The target, a MIP18 family-like domain-containing protein from the TACK group: MASDEVILRVKSALKIVYDPEIPVNVVDLGLIRDMRLEDDSLIIRMVMTAPGCPYEGYIAEMVRDAARAAAPELKDVRVEMENFPPWTPYEMTEEGRREFRERAGYDIMDAFIQRWGSKENYYEMVKKYLGIE

The starting binder: QRLLSDEEFARLAEVNLERSEEYLRFYRGEDPAMAAAIRRIMRYFLDYFGKRSGDEELVRRLARKFLP

The two are predicted to dock like this:
Amino acid sequence: MASDEVILRVKSALKIVYDPEIPVNVVDLGLIRDMRLEDDSLIIRMVMTAPGCPYEGYIAEMVRDAARAAAPELKDVRVEMENFPPWTPYEMTEEGRREFRERAGYDIMDAFIQRWGSKENYYEMVKKYLGIE
Amino acid sequence: QRLLSDEEFARLAEVNLERSEEYLRFYRGEDPAMAAAIRRIMRYFLDYFGKRSGDEELVRRLARKFLP
């Protein structure tokens, strides 16, 4: 009960954190893959919108900052970055897709499909880029 | 590989800062820790934008506007 409340409070606060490459918050992008409490430490598992991004440290710091501010009772906040599976627009909320369309003037999913054909094609390209499988 | 072109990114950077300023106005005075976090987030974004775009004049203008 109390752990669920902390997690929900932090997740709501993470909406202040925007991806520097895609003008949508990290929650509506679907970048937050898991949040769990271990003792009084919060572990946030997340992914970047671009594989191999050299600036992932910026996002991690922003997420830690927002979480610590929203839940000062936490002993610690850690961010674990995942490289695979890569993020795709399929992970976005309806609100995130709508906000992107209003701001950019086109549908991010349409652009993704036009460029890659499918998320499976994209996954194969990312595997080669990252040197896995 | 980036989904937004450099031009699209530059155009939308100010929109992100405007939203952050709205959050800042909401939290200022009521939640100083959140306000401080939002200011740090805006500084991180501007630093990233400067490195990404190389447009130092635009970065200075945005910084004067949003982080006086």

The binder lays two helices against the target. Its first helix and the preceding loop meet the target's Y18–P23 loop and R103. Its second runs from the target's I16 and A69, past M62 and D65, to Y55 and Y58. All structures and binding effects here are computed predictions, not measurements. Each step starts from the parent sequence, the best design so far.

## Step 1: I41M

Under I41M, predicted affinity for the target goes down. The binder's I41, in the second helix, rests on the target's I16 and M62. Methionine keeps both and reaches V17, but elsewhere the binder's R11 loses a hydrogen bond to the backbone of target R103. A compact, branched side chain may fit here better than a long, flexible one. I41 stays.

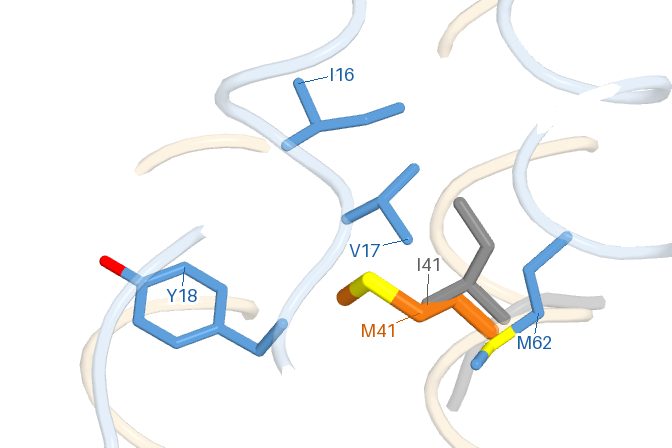
I41M beside target I16, V17, Y18 and M62, with the old side chain gray, the new one orange and target residues blue. Throughout, dashed lines are the polar contacts of just the one model drawn; the text goes by what most predictions agree on, which may be fewer bonds.

## Step 2: F9W

Were the binder to take on F9W, predicted binding would be essentially unchanged. In the first helix, F9 lies against the target's P20 and E21. Tryptophan keeps the E21 contact and trades packing on P20 for a hydrogen bond to its backbone, apparently an even exchange. The parent sequence keeps F9.

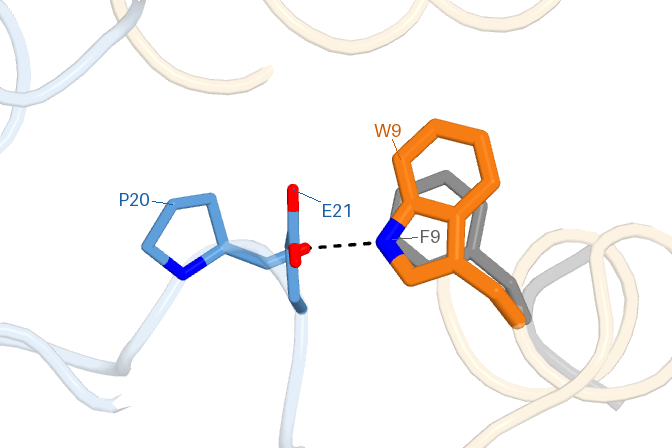
F9W with target P20 and E21.

## Step 3: R19K and I38V

As for R19K with I38V, the binder ends up binding better in the prediction. Its R19, in the first helix, hydrogen-bonds to target Y18 but sits near the like charge of target R103. Lysine still lies against Y18, with neither the bond nor the close charge. In the second helix, V38 settles onto target I16, which the isoleucine only grazed. Less repulsion or a closer fit could explain the gain, and both swaps carry forward.

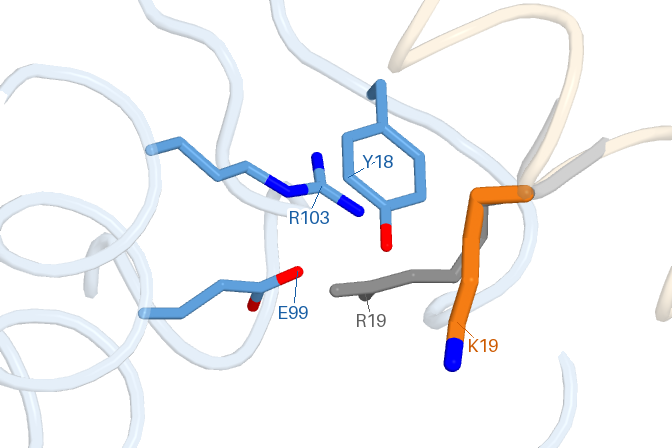
R19K with target Y18, E99 and R103.

## Step 4: E8L and Y23V

Under E8L and Y23V, both in the first helix, computed affinity falls sharply. Binder position 8 only brushes target Y106 with either side chain. The binder's Y23 spans target K15 and I16, whereas valine reaches I16 alone. Losing the ring's coverage is a plausible cause, as is valine's poor helix propensity, though E8L may contribute. Neither swap is kept.

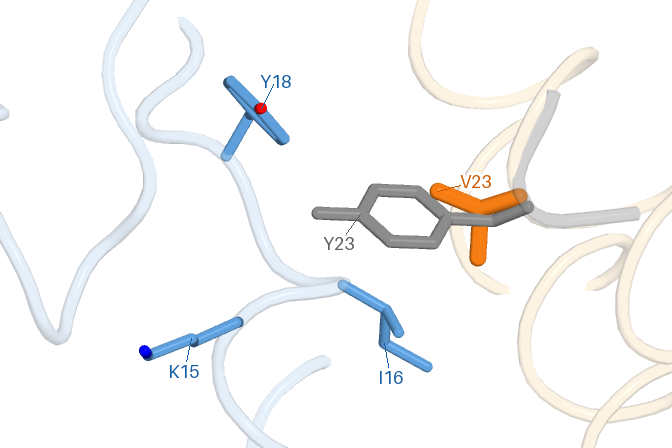
Y23V with target K15, I16 and Y18.

## Step 5: D47S and Y48F

With D47S and Y48F in the second helix, the expected result is a loss of binding. The binder's D47 rests against target Y58 and hydrogen-bonds to it, while serine hardly reaches. F48 still contacts target P20, Y55 and Y58, but gives up E21, to which the tyrosine hydroxyl was bonded. Each swap removes a polar link, so either could be responsible. The parent sequence stands.

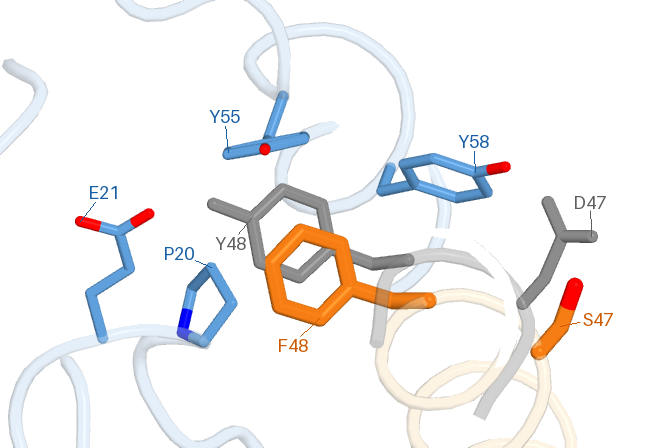
Y48F and D47S with target P20, E21, Y55 and Y58.

## Step 6: V15W

As for V15W, the modelled binder ends up binding better. This first-helix valine touches only the target's R103, whereas tryptophan extends across Y18 and P23 as well. A broad indole ring suits a surface of tyrosine, proline and arginine, which probably explains the gain, although neighbouring contacts also shift. W15 joins the parent sequence.

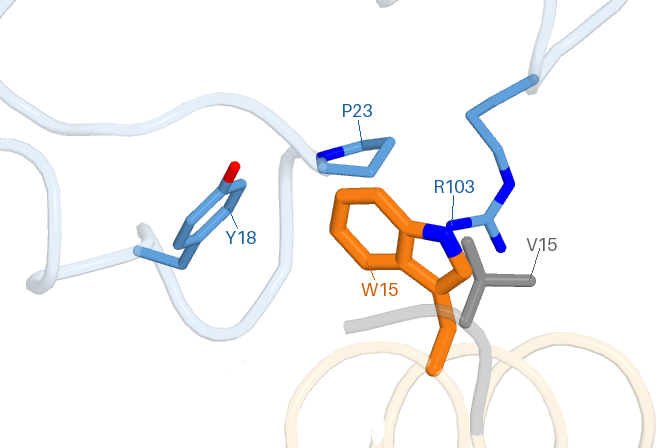
V15W with target Y18, P23 and R103.

## Step 7: L12I and F45Q

Under L12I and F45Q, predicted affinity goes up. In the first helix, I12 keeps the leucine's contacts with target E21 and P23 but lets go of P20. In the second, F45 lies on target Y18, P20 and M62, while glutamine finds no lasting partner.

Those losses do not explain an improvement. The binder may seat differently on the loop, since its L4 now meets target E21, and its N16 rests on target Y18 and hydrogen-bonds to the D19 backbone. Both swaps are kept, with no way to divide the credit.

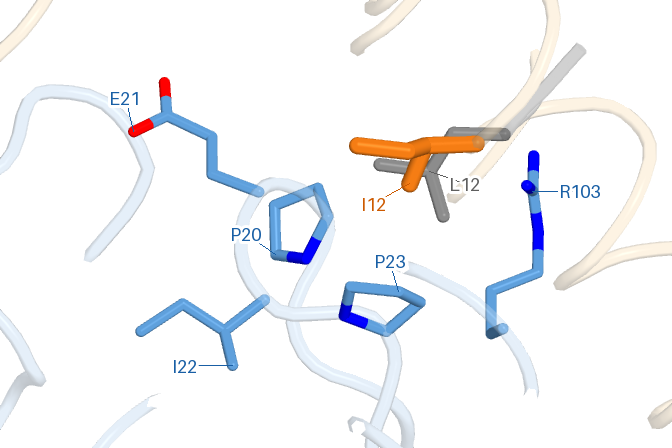
L12I with target P20, E21, I22, P23 and R103.

## Step 8: K51R and R52Y

Were the binder to adopt K51R and R52Y, computed binding would stay about the same. Near the end of the second helix, arginine preserves K51's hydrogen bond to target Y58. Y52 gives up the salt bridge to target E21 and leans on P54 instead, perhaps compensating. Neither swap carries forward.

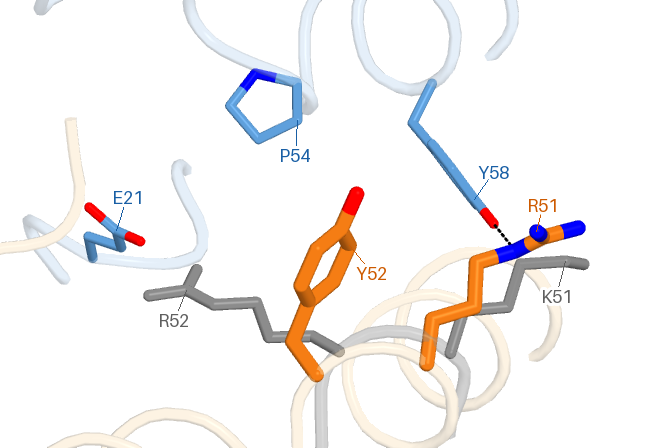
R52Y and K51R with target E21, P54 and Y58.

## Step 9: R40L

As for R40L, the binder is predicted to bind about as well as before. Its R40, in the second helix, forms a salt bridge with target D65, against which leucine simply packs. The ion pair seems to add little net benefit, as is common where water competes for the charges. R40 remains.

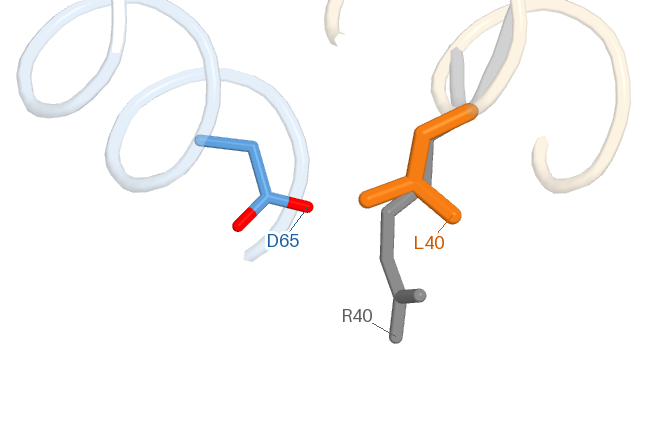
R40L with target D65.

## Step 10: R2L and S5T

Under R2L and S5T, modelled affinity holds steady. Both lie in the binder's N-terminal loop. R2 only skims target R115, while leucine finds the hydrophobic I22 and F100. Position 5 has no persistent contact either way. The new packing brings no evident benefit, possibly because a chain end is mobile, and both swaps are dropped.

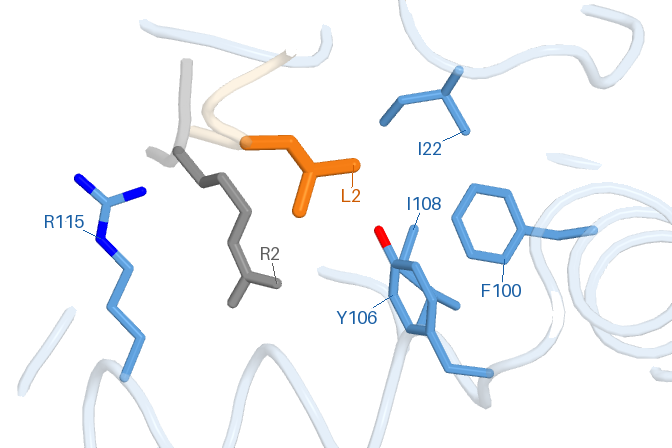
R2L with target I22, F100, Y106, I108 and R115, the old binder laid onto the new pose.

## Step 11: K51D

Reversing a charge with K51D leaves predicted binding about where it was. Aspartate hydrogen-bonds to target Y58 as lysine does, which makes sense because a tyrosine hydroxyl can both donate and accept. The binder's D47 loses its own bond to Y58, and V38 slips off target I16, without apparent cost. K51 is retained.

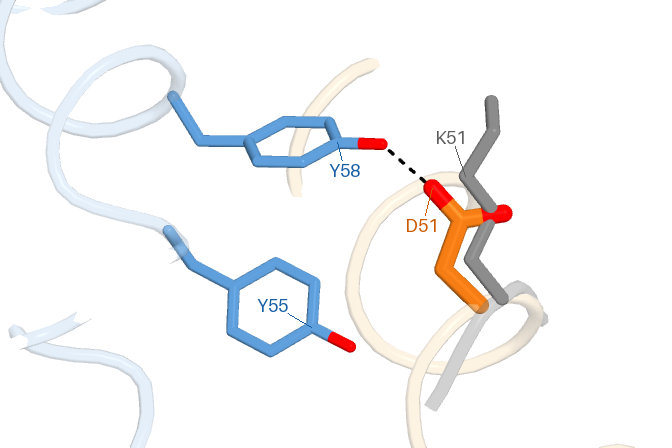
K51D with target Y55 and Y58.

## Step 12: F9Y

As for F9Y, the binder ends up with much the same computed affinity. In the current parent sequence, F9 makes only glancing contact with target P20. Tyrosine lies against target E21 and hydrogen-bonds to it, but as with tryptophan, the added bond brings no clear gain. F9 stays.

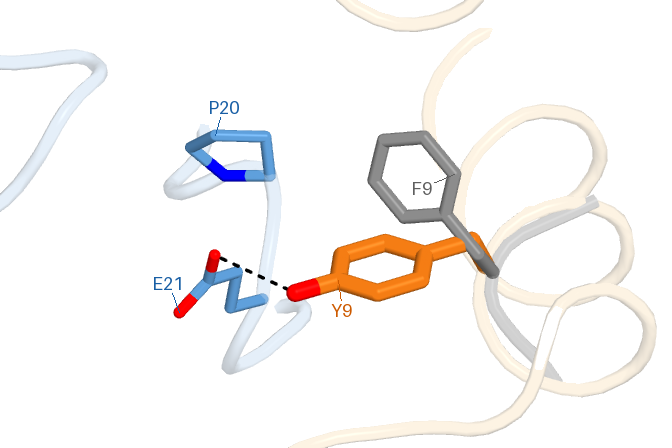
F9Y with target P20 and E21.

## Step 13: Y27F

Under Y27F, expected affinity holds level. Either ring at this first-helix position only grazes target I16, so the hydroxyl seems to matter little. The binder's Y23 comes off target K15, and V38 off I16, suggesting that neither contact is essential. The parent sequence is unchanged.

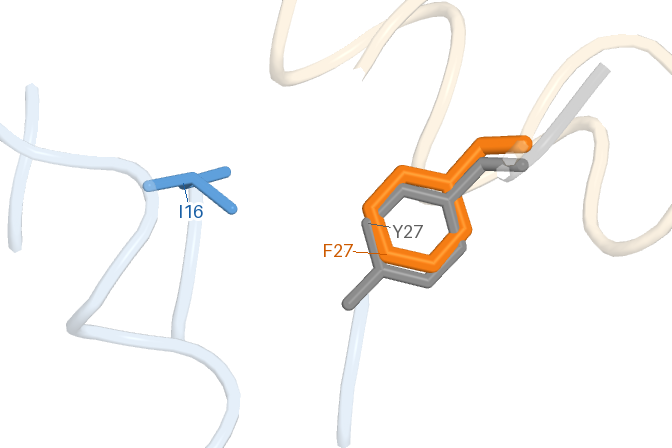
Y27F with target I16.

## Step 14: Q1G and F9Y

Were the binder to combine Q1G with F9Y, the prediction would be no real change. Its terminal Q1 just brushes target A50 and R115, and glycine loses even that. Y9 again bonds to target E21. Since F9Y alone is neutral, the glutamine probably contributes little. Neither swap is adopted.

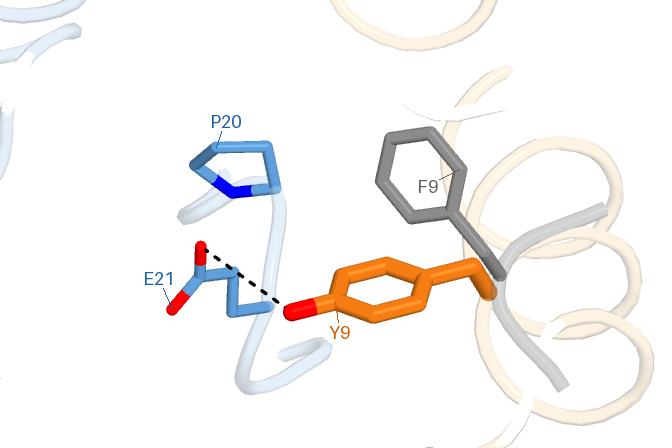
F9Y with target P20 and E21.

## Step 15: R11M and A37L

As for R11M with A37L, the binder ends up binding far worse in the model. Position 11, in the first helix, has no stable target contact before or after. In the second helix, A37 sits just within reach of target I16, D65 and A69. Leucine presses on I16, D65 and A66, while the binder's A33 loses target A69 and its M34 loses I16. The larger side chain may prop the helix away, though R11M could also matter. Both are discarded.

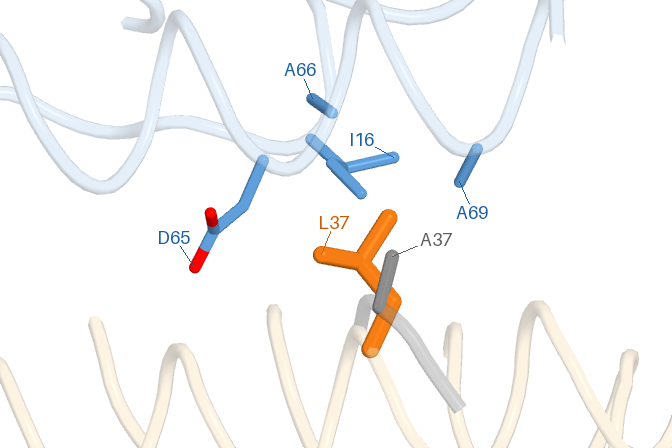
A37L with target I16, D65, A66 and A69.

## Step 16: N16E and A37F

Under N16E and A37F, predicted affinity drops steeply. In the binder's first helix, E16 touches target Y18 and P20, but lacks asparagine's hydrogen bond to the D19 backbone and brings negative charge to an acidic loop. F37 lies against target I16, D65, A66 and A69, and the binder's A33 and M34 lose the same contacts as with leucine. That repetition points to crowding at position 37, although neither step isolates it. The parent sequence stands.

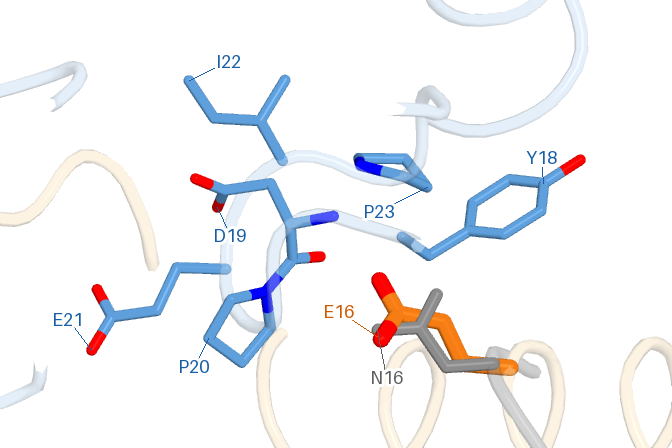
N16E with target Y18, D19, P20, E21, I22 and P23.

## What the target wants

The best design comes from step 7: QRLLSDEEFARIAEWNLEKSEEYLRFYRGEDPAMAAAVRRIMRYQLDYFGKRSGDEELVRRLARKFLP

It carries L12I, V15W, R19K, I38V and F45Q, and is predicted to bind far better than the start, with a confidently modelled interface.

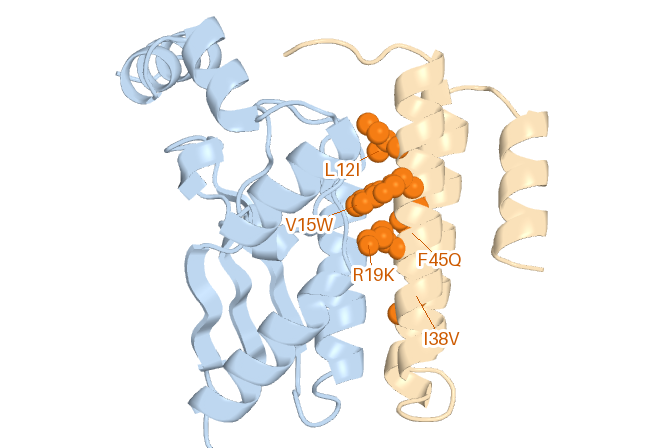
The final complex, with the target pale blue, the binder pale orange and side chains that differ from the start as orange spheres.

On the binder's first helix, the predictions favor a large aromatic at 15 over target P23 and R103, the only gain traced to a single swap. Around it, they favor an aliphatic residue at 12, asparagine at 16 for the target's D19 backbone, lysine at 19 against target Y18, and tyrosine at 23 by target I16. These preferences all rest on paired swaps.

On the second helix, binder M34, V38 and I41 cover the target's hydrophobic I16, with isoleucine preferred to methionine at 41 and a small residue apparently needed at 37. Binder Y44, never varied, spans target Y58, E61 and M62, and the predictions favor keeping D47 and Y48 as a pair beside Y58. Position 45 needs no aromatic, at least alongside I12.

The binder's N-terminus, rings at 9 and 27, and charges at 40, 51 and 52 tolerate the swaps tried without predicted gain. The changes to avoid are those that accompany the largest predicted losses: bulk at 37, acid at 16 and shrinking Y23, with E8L and R11M also under suspicion.